# Designing a minibinder against the Ribonuclease P protein component

The target is the Ribonuclease P protein component from Verrucomicrobiota, or possibly one domain of it: MQKRLRFSKSRRLTLDLEFQRVRTEGSSVRGETLTLGVLKNAEPNAAARAGFITSRRVGSAVVRNRTRRRLREIFRKHQHKISGGVWIVTIATVGAARVTFPALEDEWLRLAERASILAL

The starting binder is: DEEKRRAAREAAEVLLEAVRRGERNPLVLAYGYAIVSEALDELGEDEDEEDPDEDEEVREIKALARRAREEAVRYLGVSRDELDDLALRLQQ

Folding the sequences together gives this model.
């Protein structure tokens, strides 16, 4: 049984196909511990949606769960700044679990700016 | 994956029972929490995520896991981050 379609939060990406679309049709910006995959105009006239992936190399389930929890909070805090119609996949890699929350947040915001997804 | 669902349910029940019987060793409770987290991860599940389309059984297991964690942190008098830190030390 594959992962079922999940609609957990109004702005969450959950489907494998959605993640694949961002990977194949979008672009990416890479930081020190995070990579943002971005697909602009994925759903015109809709609010931005976000998905979060933790690499197995990030650590155990506890480590990965906490990392995803922090990334969801960062998105929640800043989602009003993000252009509509965008799908964003944030991928945490080695080191994301070792930085402070403010450092992770600063990295995320820098990447979002580089990806040109922040609305004015 | 009936086997993985059974394992996740049992892990959550074991942790909850340990809390309710007054387990004094915080590391035992943190280990139990790590086991619950791993069992949910094997199902592709995160206890903090809700999916309106998920199986009722999976929803029940995640609710049980959340309850076990909530009671564990309350019993130990720690934050969730502190429980995570205890669990992480066991994995080093």
């Amino acid at each position: 049984m594959q992962k079922r379609l999940r609609f957990s939060k109004s702005r969450r990406l959950t489907l494998d196909l959605e993640f694949q679309r961002v990977r194949t049709e979008g672009s990416s910006v890479r930081g020190e511990t995070l990579t943002l995959g971005v697909l602009k105009n994925a759903e015109p006239n809709a609010a931005a949606r976000a998905g979060f992936i933790t690499s197995r190399r990030v650590g155990s389930a506890v480590v990965r769960n906490r990392t995803r929890r922090r990334l969801r909070e960062i998105f929640r805090k800043h989602q009003h700044k993000i252009s509509g119609g965008v799908w964003i996949v944030t991928i945490a890699t080695v080191g994301a679990a070792r930085v402070t929350f403010p450092a992770l947040e600063d990295e995320w915001l820098r990447l979002a700016e580089r990806a040109s997804i922040l609305a004015l | 994956d009936e086997e993985k669902r059974r394992a996740a349910r049992e892990a959550a029940e074991v942790l909850l029972e340990a809390v309710r019987r007054g387990e004094r060793n915080p590391l035992v409770l943190a280990y139990g929490y790590a086991i619950v987290s791993e069992a949910l991860d094997e199902l592709g599940e995160d206890e903090d995520e809700e999916d309106p389309d998920e199986d009722e059984e999976v929803r029940e297991i995640k609710a049980l896991a959340r309850r076990a964690r909530e009671e564990a942190v309350r019993y130990l008098g720690v934050s969730r981050d502190e429980l995570d830190d205890l669990a992480l030390r066991l994995q080093q």

Every structure and every verdict on binding here is computed, not measured.

1. We begin with D48Q/P52I/D85E, which is expected to reduce affinity sharply. In the starting binder, D48 on a loop forms a salt bridge with target R69, and D85 on helix 4 forms another with target R66. P52, also on the loop, has no lasting contact. After the substitutions, the binder cannot be placed on the target with confidence. Losing the charge at 48 is a plausible cause, but the three changes cannot be separated. We keep the starting design.

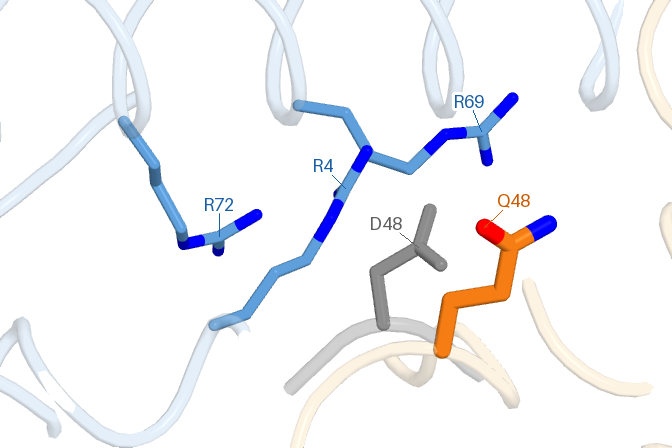
D48Q near target R4, R69 and R72, with the old side chain in gray, the new one in orange and target residues in blue. Throughout, dashed lines are the polar contacts of just the one model drawn; some don't hold up in repeat predictions, and the text doesn't count them.

2. E38A, on helix 2, is expected to reduce affinity. The glutamate rests against target A61 and hydrogen bonds to its backbone, whereas alanine only grazes that residue. A methyl side chain cannot accept a hydrogen bond, which probably accounts for the loss.

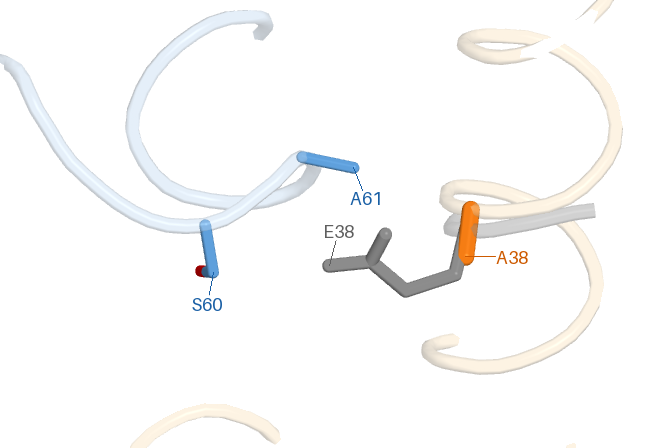
E38A beside target S60 and A61.

3. With D48R alone, we expect a large reduction in affinity. The loop aspartate that paired with target R69 becomes a positive residue, and no reliable binding arrangement emerges. The likely reading is that attraction has turned into repulsion on an arginine-rich surface.

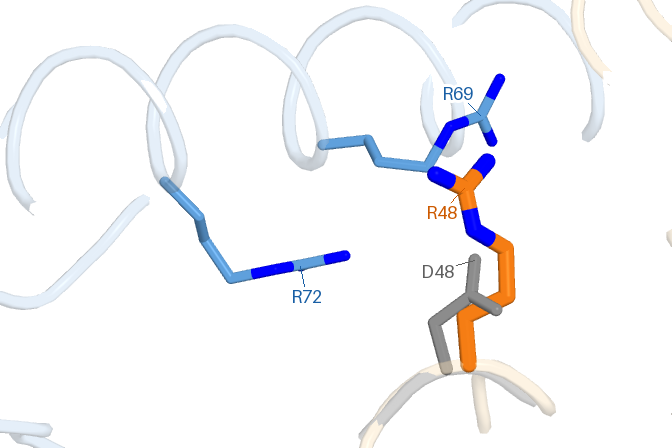
D48R overlaid on the earlier design's pose, with target R69 and R72.

4. E50N is expected to leave affinity about where it was. Neither glutamate nor asparagine holds a contact with the target from this loop position, so apparently not every acid on the loop matters equally. The starting binder remains the best design so far.

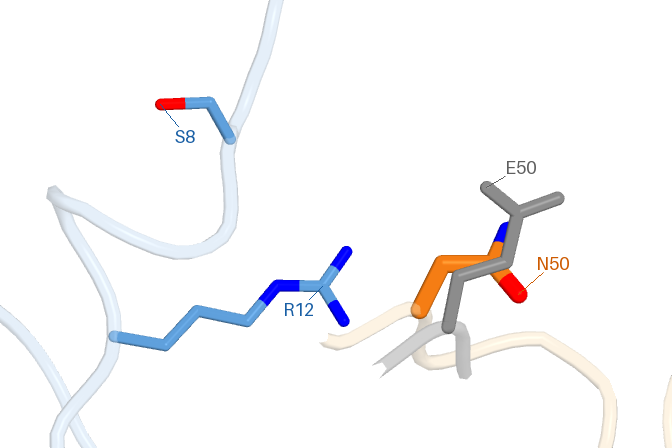
E50N with target S8 and R12.

5. Next comes A8L/R80H/D84E, a design expected to reduce affinity. Position 8, on helix 1, does not engage the target with either side chain. On helix 4, H80 still lies against target R69, without the close positive charge that arginine brought. E84 keeps the aspartate's contacts with target V62 and R69, and adds packing and a salt bridge with target R66. These contacts look favorable and do not explain the result, although the binder also shifts on the target.

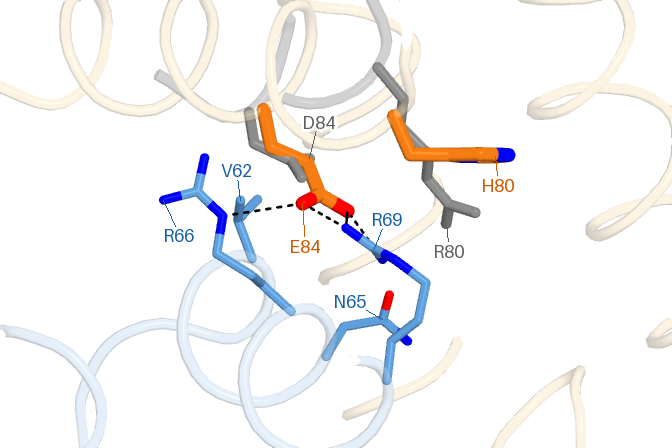
D84E and R80H among target V62, N65, R66 and R69.

6. A34T/D46Y/E49F is expected to reduce affinity greatly. Beforehand, A34 on helix 2 just brushes target V62. On the loop, D46 pairs with target R68 and R72, and E49 with target R12 and R72. Afterwards, the binder's placement is uncertain. Aromatic rings cannot supply those salt bridges, which is a likely cause, though threonine at 34 may contribute.

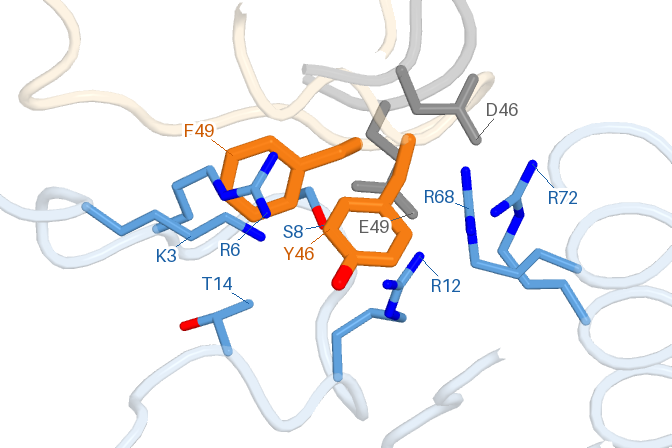
E49F and D46Y superimposed on the earlier design's pose, with target residues including R12, R68 and R72.

7. For E38S, the expectation is reduced affinity. Like alanine, serine makes only glancing contact with target A61, and the backbone hydrogen bond disappears. Being polar seems insufficient here: the position probably needs the reach of glutamate, and perhaps its charge.

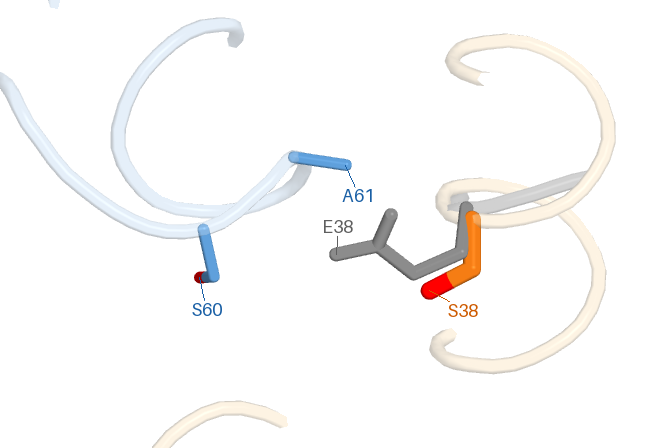
E38S next to target S60 and A61.

8. Combining E50Q/D55F/D81N is expected to reduce affinity steeply. Loop residues E50 and D55 have no stable partners in the starting complex, while D81 on helix 4 forms a salt bridge with target R69. The new design has no dependable pose. We might suspect the lost bridge, but removing three acids also lowers the overall negative charge offered to a basic target.

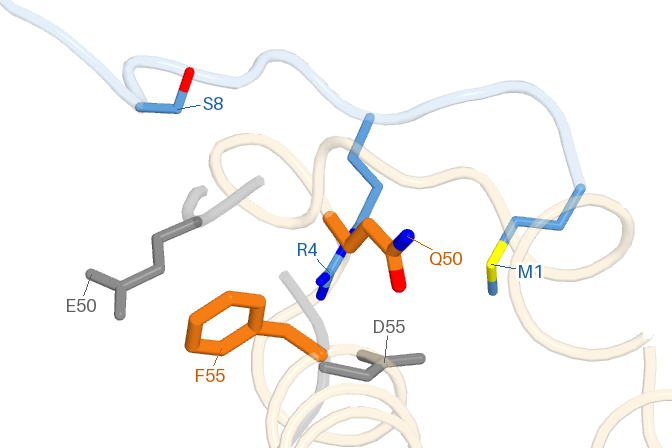
E50Q and D55F laid over the earlier design's pose, with target M1, R4 and S8.

9. E54W/R80K/D81L brings a large expected reduction in affinity. E54 on the loop has no persistent contact to lose, and lysine preserves the charge of R80 beside target R69. Leucine, however, cannot replace the salt bridge from D81 to that arginine, and the complex is no longer predicted with confidence. Suspicion falls on position 81 again, though neither design isolates it.

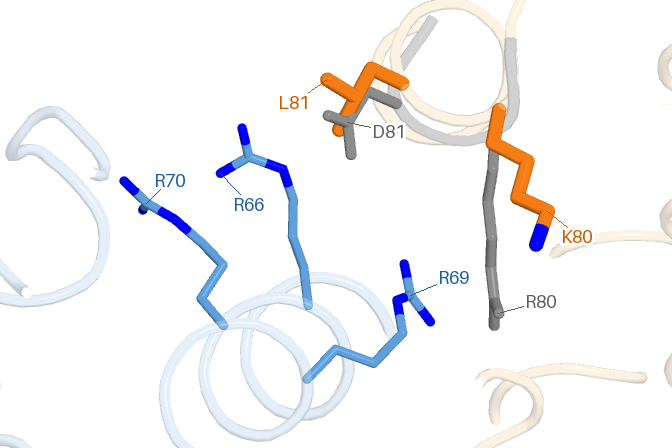
R80K and D81L with target R66, R69 and R70.

10. We turn to E45K/D51G/A87K, which is expected to reduce affinity severely. The two loop acids make no regular contact, while A87 on helix 4 sits against target V62. The altered binder finds no convincing position. Lysine may crowd the valine, and the shift toward positive charge may repel the target's arginines. We are still working from the starting design.

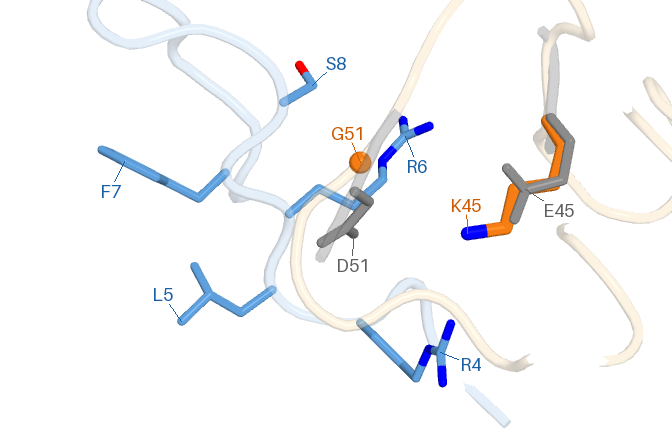
D51G and E45K mapped onto the earlier design's pose, alongside target R4 through S8.

11. S37A, on helix 2, is expected to enhance affinity greatly. Serine and alanine both lightly touch target A61, V62 and N65, and elsewhere binder D46 gains packing against target N65. So small a change in contacts hardly explains the size of the effect. Alanine favors helices, and it may avoid the cost of partly burying a hydroxyl beside nonpolar residues. This becomes the best design so far, and we carry S37A forward.

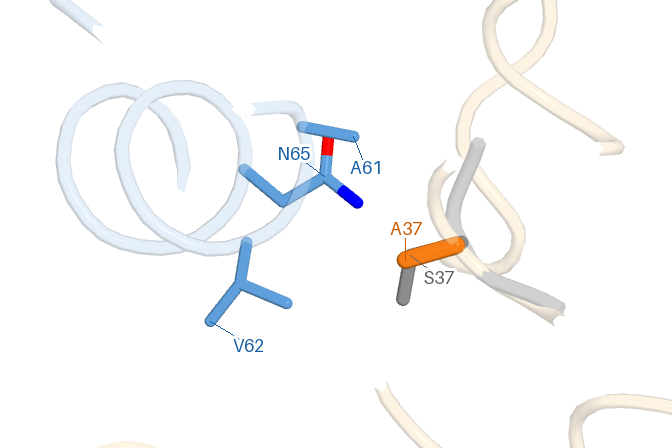
S37A facing target A61, V62 and N65.

12. On that background, D85W is expected to reduce affinity substantially. The helix 4 aspartate forms a salt bridge with target R66, while tryptophan finds no lasting partner. Because this substitution stands alone, it is good evidence that a small acid suits the position better than a large aromatic ring.

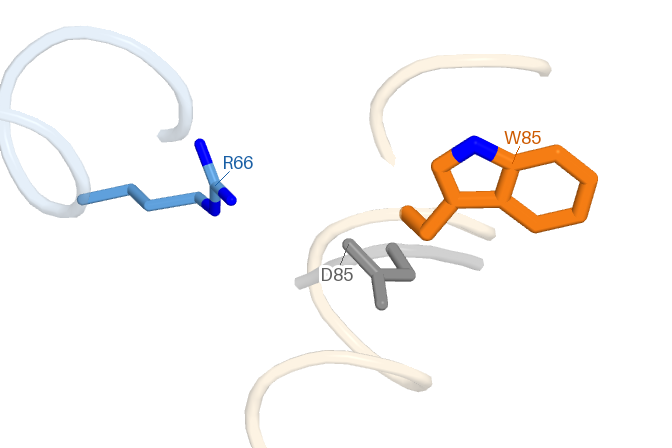
D85W with target R66.

13. With E50D/D85E/L88Y, affinity is expected to be reduced. Loop position 50 stays out of contact. On helix 4, E85 loses the bridge to target R66 despite keeping its charge, which suggests that side-chain length matters. L88 nestles against target V62 and V63, but tyrosine retains only V63. Either loss could be responsible.

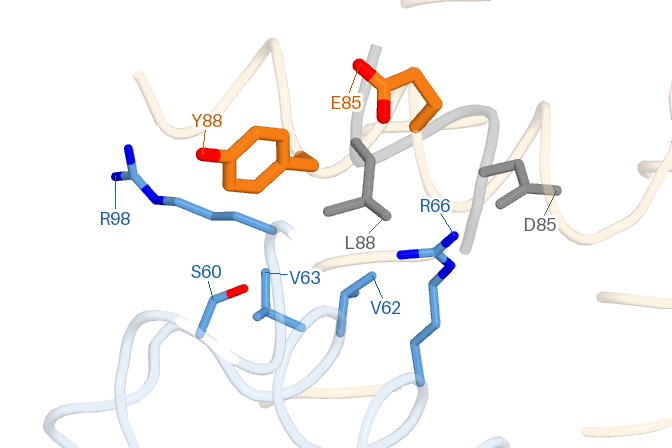
L88Y and D85E with target residues including V62, V63 and R66.

14. R80Q is expected to leave affinity essentially unchanged. Glutamine on helix 4 still leans on target R69 and removes the close pairing of positive charges. Binder Y33 gains a hydrogen bond to target R69, binder D48 gains a salt bridge to target R72, and binder D46 moves its packing from target N65 to R68. These apparent gains bring no clear benefit, so we continue with S37A alone.

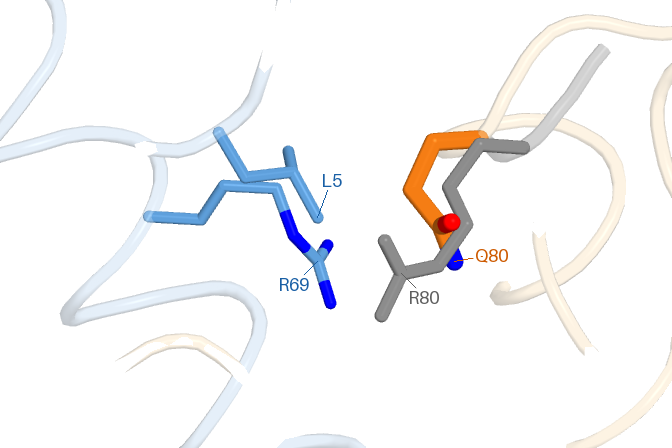
R80Q with target L5 and R69.

15. E47P/R80Q/L88I is expected to enhance affinity. On the loop, E47 has no stable contact, whereas proline settles against target N65 and may stiffen the backbone. Q80 stays against target R69, and I88, like leucine, touches both target V62 and V63. Elsewhere, binder D81 gains a bridge to target R70, binder D46 loses its packing with target N65, and binder E49 loses a bridge to target R68. The binder's own R69 also comes close to target R69. Since R80Q alone makes little difference, the benefit probably involves proline, isoleucine or the combination. All three substitutions join the best design so far.

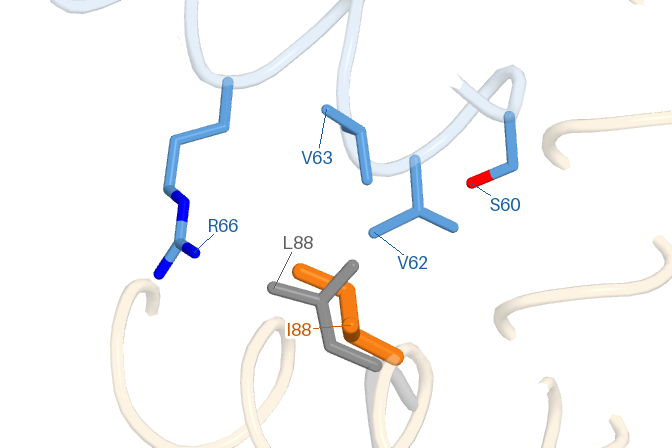
L88I among target S60, V62, V63 and R66.

16. For D53E/E54D/V73L, we expect affinity to hold roughly steady. Loop position 53 skims target L15 with either acid, while position 54 on the loop and position 73 on helix 3 have no consistent contact before or after. These conservative substitutions seem to lie outside the main interface, and we do not keep them.

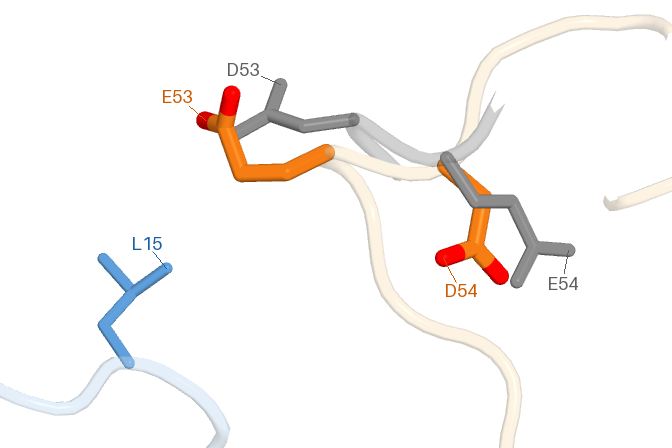
D53E and E54D with target L15.

The best design overall is design 15, which carries S37A/E47P/R80Q/L88I. Its interface is predicted with confidence, and together these substitutions are expected to enhance affinity greatly over the start.

Its sequence is: DEEKRRAAREAAEVLLEAVRRGERNPLVLAYGYAIVAEALDELGEDPDEEDPDEDEEVREIKALARRAREEAVRYLGVSQDELDDLAIRLQQ

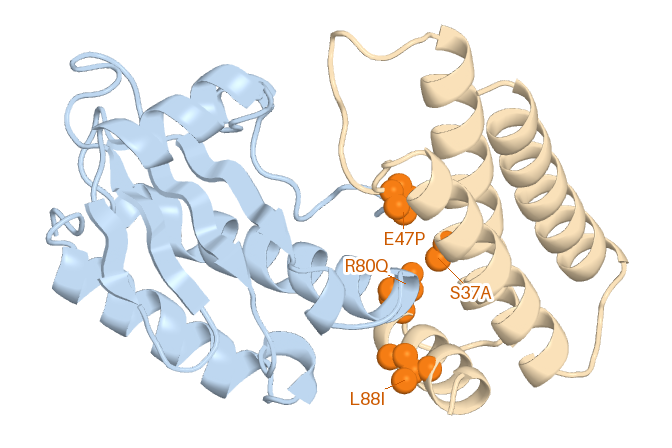
The whole final complex, with the target in pale blue, the binder in pale orange and the side chains that differ from the start as orange spheres.

So what does this target want? The predictions favor acids placed against its arginines. In the final complex, binder D41 meets target R56 and R64, and binder D46, D48 and E49 between them meet target R68, R69 and R72. On helix 4, binder D81, D84 and D85 cover target R66, R69 and R70. Single substitutions support the aspartates at 48 and 85 most directly, while the acid at 50 appears dispensable.

Beside those charges lies a small nonpolar patch of target A61, V62 and V63. Here the predictions favor alanine at binder position 37 and a glutamate at 38 that reaches the target backbone. Binder Y33, A87 and an aliphatic residue at 88 cover the valines, and Q91 hydrogen bonds to target S60. Proline at 47, glutamine at 80 and isoleucine at 88 are favored as a set.

The predictions argue against shortening binder E38, reversing the charge at 48 or putting a bulky ring at 85. They also disfavor designs that strip away several acids at once. An extra salt bridge in a modelled complex does not by itself mean higher predicted affinity.